# A nanobody at the surface of a leucine-rich repeat domain

The target is a leucine-rich repeat domain-containing protein from Sodalis.

Target sequence: MSNDFVTSLPTSLKRLDLSSNYLTSLPQNISALPAGLEKLVLMNNKLTDIPETLFTLPASCEIYTVGNPIPAERKQQIKARINAPDYQGPR

Starting nanobody, numbered sequentially along the chain: QVQLQESGGGLVQAGGSLRLSCATSTHASSIKFLAWFRQAPGKEREFVAVLMGGGSDTDYANSVKNRFTISRDNAKNTVYLQMNSLKPEDTAVYYCAATKNFKFILAYDDFDNWGQGTQVTVSS

Structure prediction before any mutation:
Amino acid sequence: MSNDFVTSLPTSLKRLDLSSNYLTSLPQNISALPAGLEKLVLMNNKLTDIPETLFTLPASCEIYTVGNPIPAERKQQIKARINAPDYQGPR
Amino acid sequence: QVQLQESGGGLVQAGGSLRLSCATSTHASSIKFLAWFRQAPGKEREFVAVLMGGGSDTDYANSVKNRFTISRDNAKNTVYLQMNSLKPEDTAVYYCAATKNFKFILAYDDFDNWGQGTQVTVSS
Repeated sequence: MSNDFVTSLPTSLKRLDLSSNYLTSLPQNISALPAGLEKLVLMNNKLTDIPETLFTLPASCEIYTVGNPIPAERKQQIKARINAPDYQGPR
Repeated sequence: QVQLQESGGGLVQAGGSLRLSCATSTHASSIKFLAWFRQAPGKEREFVAVLMGGGSDTDYANSVKNRFTISRDNAKNTVYLQMNSLKPEDTAVYYCAATKNFKFILAYDDFDNWGQGTQVTVSS
């Protein structure tokens, strides 16, 4: 999945479902997803990490990454990040 | 705080069908992520099916794809697992589980609301 894919999405898009697509990575510009996006579904891919730019999505956006091979230590770090007092992304 | 109770398990012949129910104690619309798991004796608990986003987004384990269907009846605060073409390998205790109302859901082990389970036994 390329940076051009993200910038080609309609600005009115509310839901993006990329589940079960064998994705190994997300594009660096994932934060350029439409500002009104309500759901991002990335379940059951091959992701080993979550890019830091995902944390800049609006707090109202639901993000589902279940079923990806993210290491347990990394999941703990992500949970610690989203529970930090200065975090303003999706919790 | 969300109470979950499974029902509908039992003994069924191979090739048969069974529908499991997961009754929720609160408004179904407040449950953003509900999944079915199963555990056979001596095995680890495994993912079966998931329902997200108020009922339109579903996914399934490969072993049950095209045989099982997860659905929701919001008026009854109930989530169903319709199981068709059952095999002896489907014998297990089936659990429903839900997450708190988080916006960022990372893993199936993030579930903190579990039912007590219902036994499904498929005889050959």

All structures and changes in binding described here were computed, and none was measured.

## CDR1, CDR2 and the charged contacts

The first candidate carried G54I, D59E, L106M and D109E. In the binder's CDR2, G54 had no lasting contact and D59 hydrogen-bonded to target N44. In CDR3, L106 rested on target I78 and K79, and D109 formed a salt bridge with target K75. The combination was predicted to be deleterious. No reliable pose emerged, so no one mutation could be blamed.

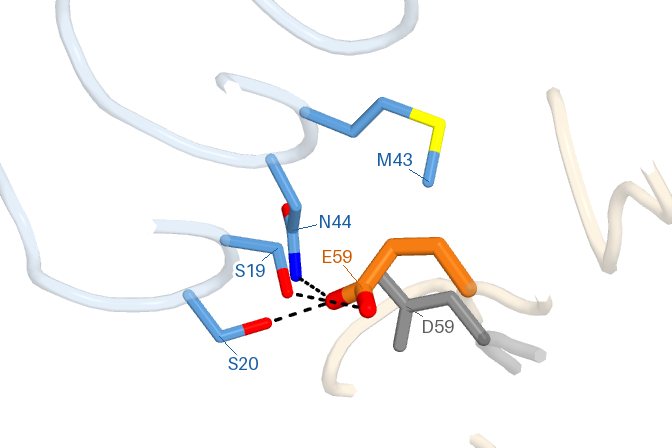
D59E near target S19, S20, M43 and N44, with the old side chain gray, the new one orange and target residues blue. The close-ups each come from a single predicted structure, whose polar contacts are dashed; the description keeps to bonds found in a majority of the models.

K32L changed a CDR1 lysine that formed a salt bridge with target E62. This candidate was predicted to bind worse and could not be placed with confidence. Leucine cannot pair with a carboxylate, so the charge probably helped hold the starting pose.

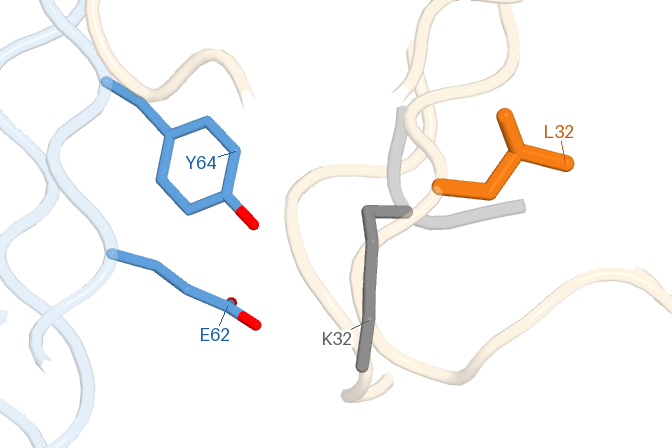
K32L laid onto the earlier pose, near target E62 and Y64.

Next came G55D and K103R. G55 in CDR2 made no steady contact, while K103 in CDR3 lay against target E62 and P90 and made backbone hydrogen bonds with I63 and R91. The pair was predicted to be probably deleterious. Its pose was uncertain, leaving the cause open.

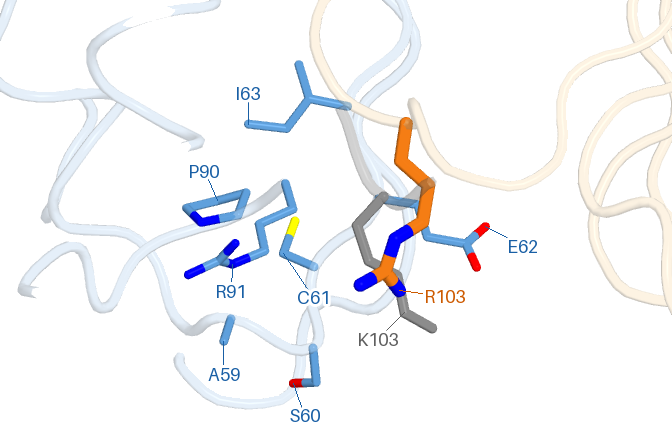
K103R near target A59 through I63, P90 and R91.

G53D and D59L altered two CDR2 residues: G53, whose backbone hydrogen-bonded to target K39, and D59, the partner of target N44. The predicted effect was neutral, and neither was kept. In a shifted pose, D53 found no partner and L59 packed on target V41, M43 and Y64. Binder framework residues F37 and F47 gained contacts, while K32 and F33 lost theirs. The new packing may have offset those losses.

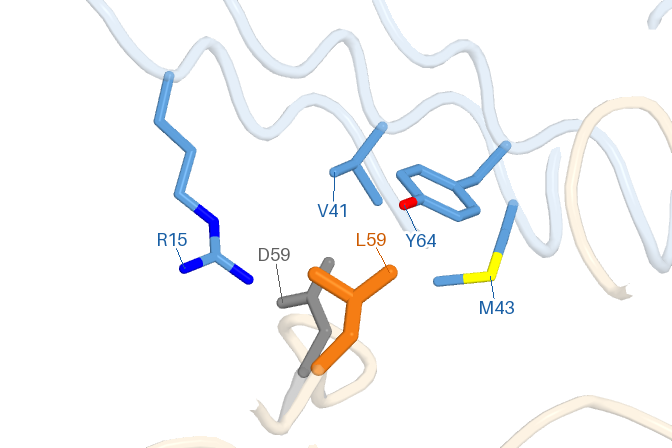
D59L near target R15, V41, M43 and Y64, with the old binder laid onto the new pose.

## CDR3 along the target's strand and helices

K103G, I105L, Y108W and D110N all fell in CDR3. Like K103, I105 paired with the target's backbone, at I63 and T65, and it also touched Y64 and V66. Y108 lay on target M43 and V66, and D110 formed a salt bridge with target K79. The candidate was predicted to bind worse and gave no dependable pose. A flexible glycine and a lost charge could both have loosened the loop.

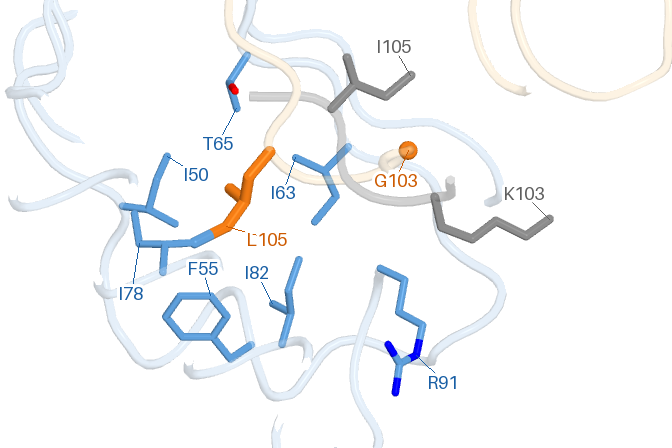
I105L and K103G near target I50, F55, I63, T65, I78, I82 and R91.

Another candidate combined M52Y, F102E, K103V and D109T. M52 in CDR2 covered target V41, M43 and Y64, F102 grazed target R91, K103 ran beside target E62, and D109 paired with target K75. The prediction was deleterious. Without a trustworthy pose, the effects could not be separated.

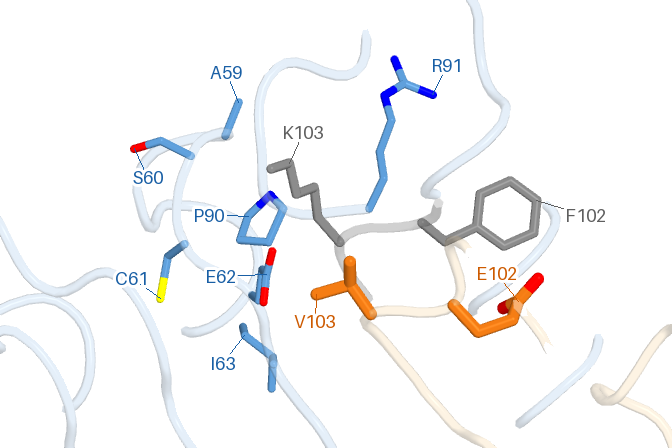
K103V and F102E near target A59 through I63, P90 and R91.

F104R was tried with D109N, again changing the partner of target K75. The ring of F104 nestled among target I50, F55, I63, I82 and P90, and its backbone bonded to R91. Binding was predicted to be worse, with no convincing pose. Placing a charge among nonpolar side chains is usually costly, making F104R a plausible but unproven cause.

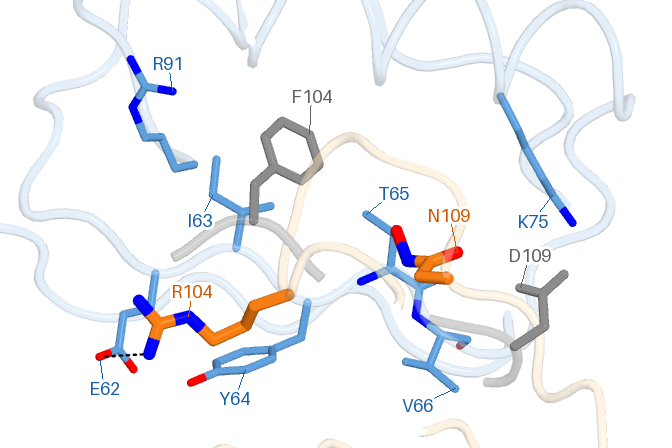
F104R and D109N near target E62 through V66, K75 and R91.

G55D and K103R then returned alongside F33L and A107D. F33 in CDR1 lay on target Y64 and V66, and A107 in CDR3 touched target K75; G55 was free and K103 lay by target E62 and P90. This set was predicted to be beneficial, and all four mutations entered the running best.

L33 kept the old packing, while D55 and D107 formed salt bridges with target K39 and K75, respectively. R103 lay against target I82 and R91 and hydrogen-bonded to N83. The backbone bond to target T65 passed from I105 to F104. Since G55D and K103R alone had probably been deleterious, F33L, A107D or both likely made the difference, perhaps through the new charge pair with K75.

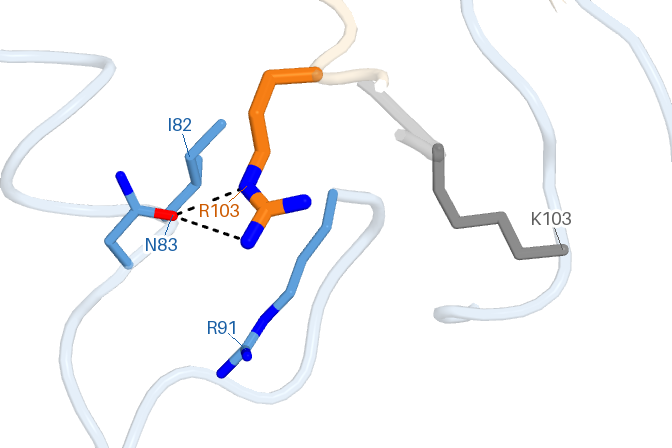
K103R near target I82, N83 and R91, with the old binder laid onto the new pose.

## Around target M43 and N44

D59E and Y108L were made on this new running best. There, D59 hydrogen-bonded to target S20 and N44, and Y108 hydrogen-bonded to N44 and lay on V66 and G67. The pair was predicted to bind worse. The pose moved, E59 bonded to target S19 and S20, and L108 had no steady contact. Losing the bonds to N44 may have contributed in this arrangement.

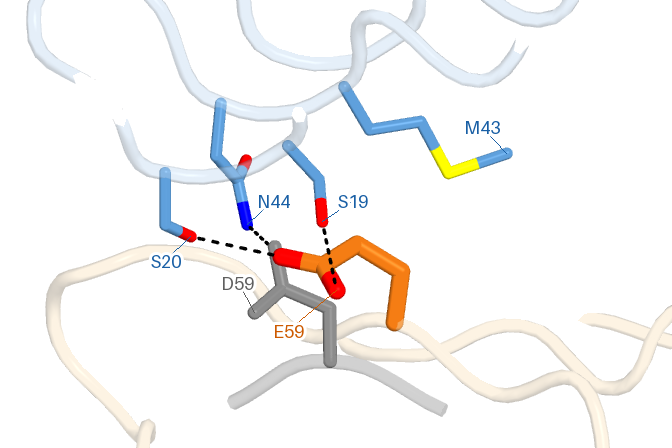
D59E near target S19, S20, M43 and N44.

I105Y and Y108P changed the isoleucine now resting on target K75, I78 and K79, and the tyrosine bonded to target N44. The candidate was predicted to be strongly deleterious, and its placement was unresolved. A bulky ring against the helix or a proline constraining the backbone could have disrupted CDR3.

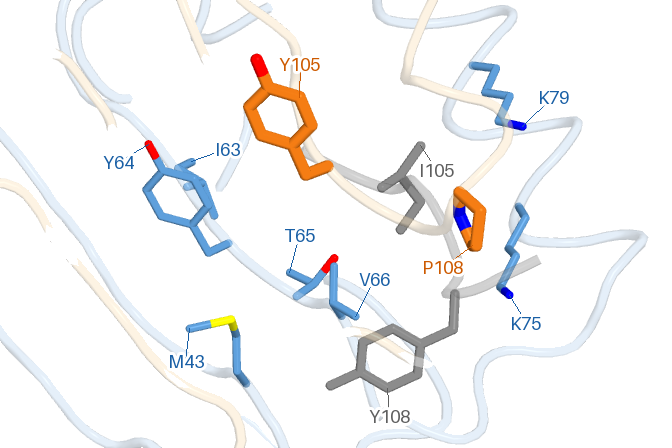
I105Y and Y108P near target M43, I63 through V66, K75 and K79.

D57F was paired with Y108S, another change at that tyrosine. D57 in CDR2 formed salt bridges with target R15 and K39, though it sat near the like charge of D17. Worse binding was predicted. In a shifted pose, F57 lay across target R15, D17, S19 and V41, while S108 made no lasting contact. Ring packing on this largely polar patch may have been a poor substitute for the salt bridges.

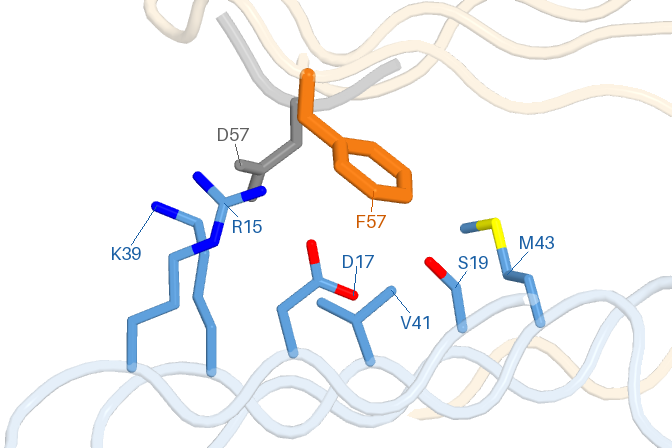
D57F near target R15, D17, S19, K39, V41 and M43.

A28I and M52W came next. A28 in CDR1 had no steady contact, whereas M52 covered target V41, M43 and Y64. The pair was predicted to be beneficial, and both were carried forward. I28 still had no partner, but W52 kept the packing and added a hydrogen bond to target Y64. The pose shifted, bringing binder F37 onto target V66 and moving binder D59 from target S20 and N44 to S19, near D17. Tryptophan's broad ring and NH donor offer the likelier explanation, although it was not tested alone.

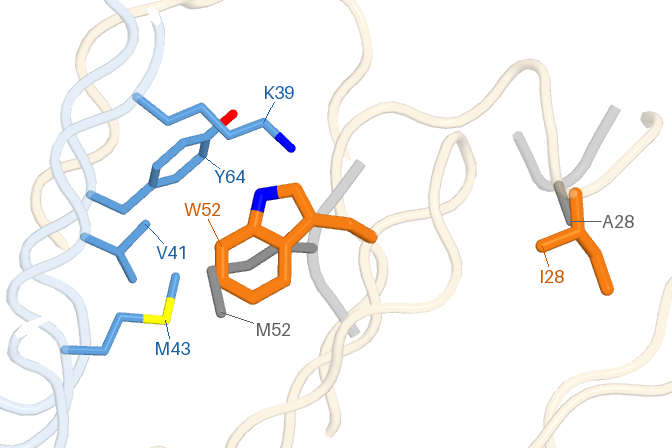
M52W and A28I, with target K39, V41, M43 and Y64.

## CDR3 and its neighboring loops

F102G removed a CDR3 ring that, in the running best, only brushed target R91. This candidate was predicted to bind better and became the running best. G102 also just grazed R91, and binder F104 lost its contact with target P90. The contacts did not explain the gain, though glycine may have eased strain in the loop.

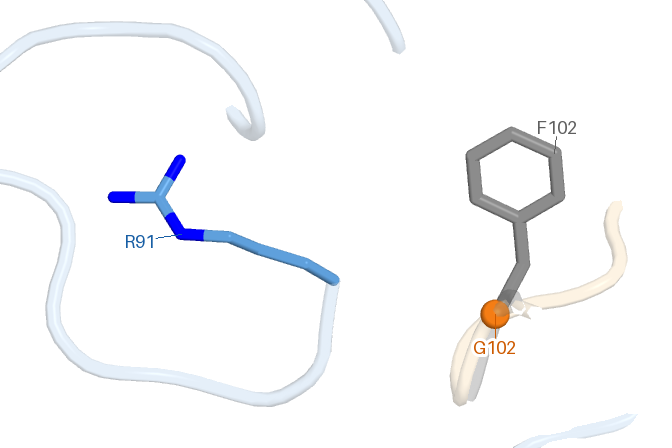
F102G near target R91.

Y108I replaced a tyrosine that by now had no steady target contact. It was predicted to be neutral and was not kept. Isoleucine made no lasting contact either, suggesting that this side chain mattered little in the current pose.

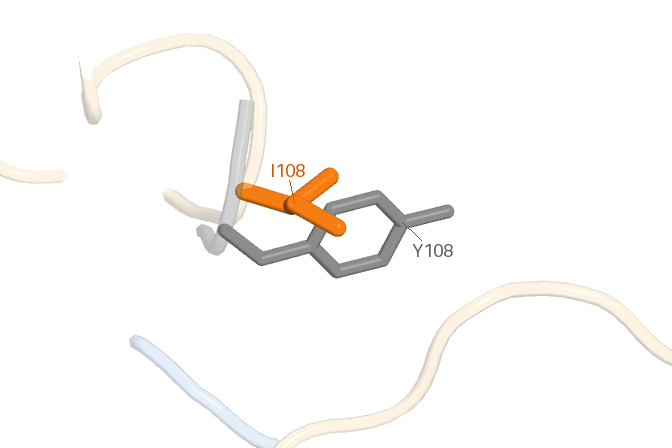
Y108I, with no target residue close enough to be drawn.

L33P, D57R, F104W and D107F spanned all three binder loops. L33 touched target Y64, D57 paired with target R15 and K39, and D107 paired with target K75. F104 sat among target L54, F55, I63, I82 and R91. The set was predicted to bind far worse and yielded no credible pose. Charge reversal, lost salt bridges, a larger ring and a proline were all possible causes.

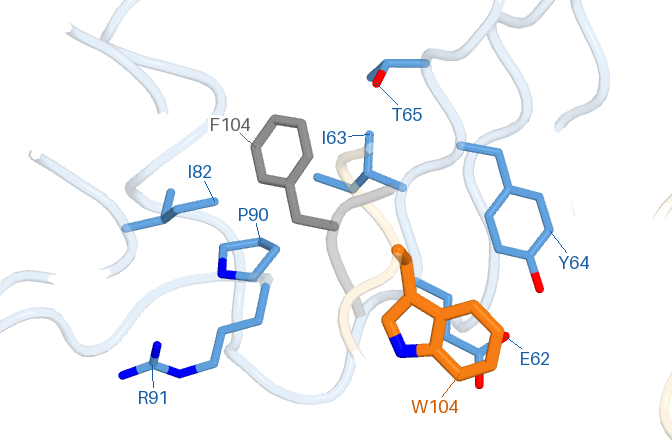
F104W near target E62 through T65, I82, P90 and R91.

G102I, L106Y, D107S and D109E all lay in CDR3. G102 skimmed target R91. L106 bonded through its backbone to target T65 and V66 and packed on K75, I78 and K79. D107 paired with target K75, and D109 was now free. A strongly deleterious effect was predicted, and the running best stood.

I102 reached target Y64. Y106 kept the backbone bonds but left the helix for target V66. S107 hydrogen-bonded to target K75, and E109 took over the salt bridge. Lost helix packing and the loss of glycine at binder position 102 may have outweighed the new contacts.

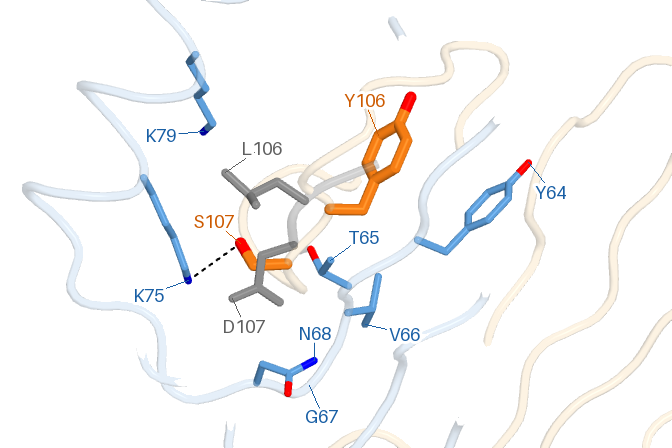
L106Y and D107S near target Y64 through N68, K75 and K79.

## The whole interface

The overall best was the F102G candidate, which also carried A28I, F33L, M52W, G55D, K103R and A107D. It was predicted to bind far better than the start, with moderate confidence in its modelled interface.

Its sequence: QVQLQESGGGLVQAGGSLRLSCATSTHISSIKLLAWFRQAPGKEREFVAVLWGGDSDTDYANSVKNRFTISRDNAKNTVYLQMNSLKPEDTAVYYCAATKNGRFILDYDDFDNWGQGTQVTVSS

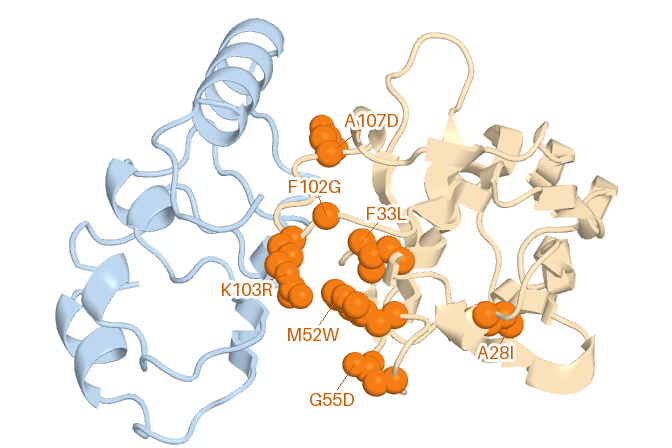
The final complex, with the target pale blue, the binder pale orange and the side chains that differ from the start as orange spheres.

The predictions favored a CDR3 in which R103, I105 and L106 paired with the target's backbone from I63 to V66. Nonpolar side chains flanked this pairing: F104 among target L54, F55, I63 and I82, and L106 against the helix at I78. Glycine was preferred to phenylalanine at binder position 102. The target's V41, M43 and Y64 patch suited a broad aromatic at binder position 52, supported by L33 and framework residues F37, F47 and V50.

Complementary charges surrounded this packing. Binder D55 and D57 faced target K39, with D57 also reaching R15, while D107 and D110 met target K75 and K79. Binder K32 and R103 faced target E62.

The predictions argued against a leucine at binder position 32. More tentatively, since these mutations came in groups, they disfavored removing the acid at binder positions 57 or 107, putting charge or extra bulk at 104, placing tyrosine at 105 or 106, and introducing proline at 33 or 108.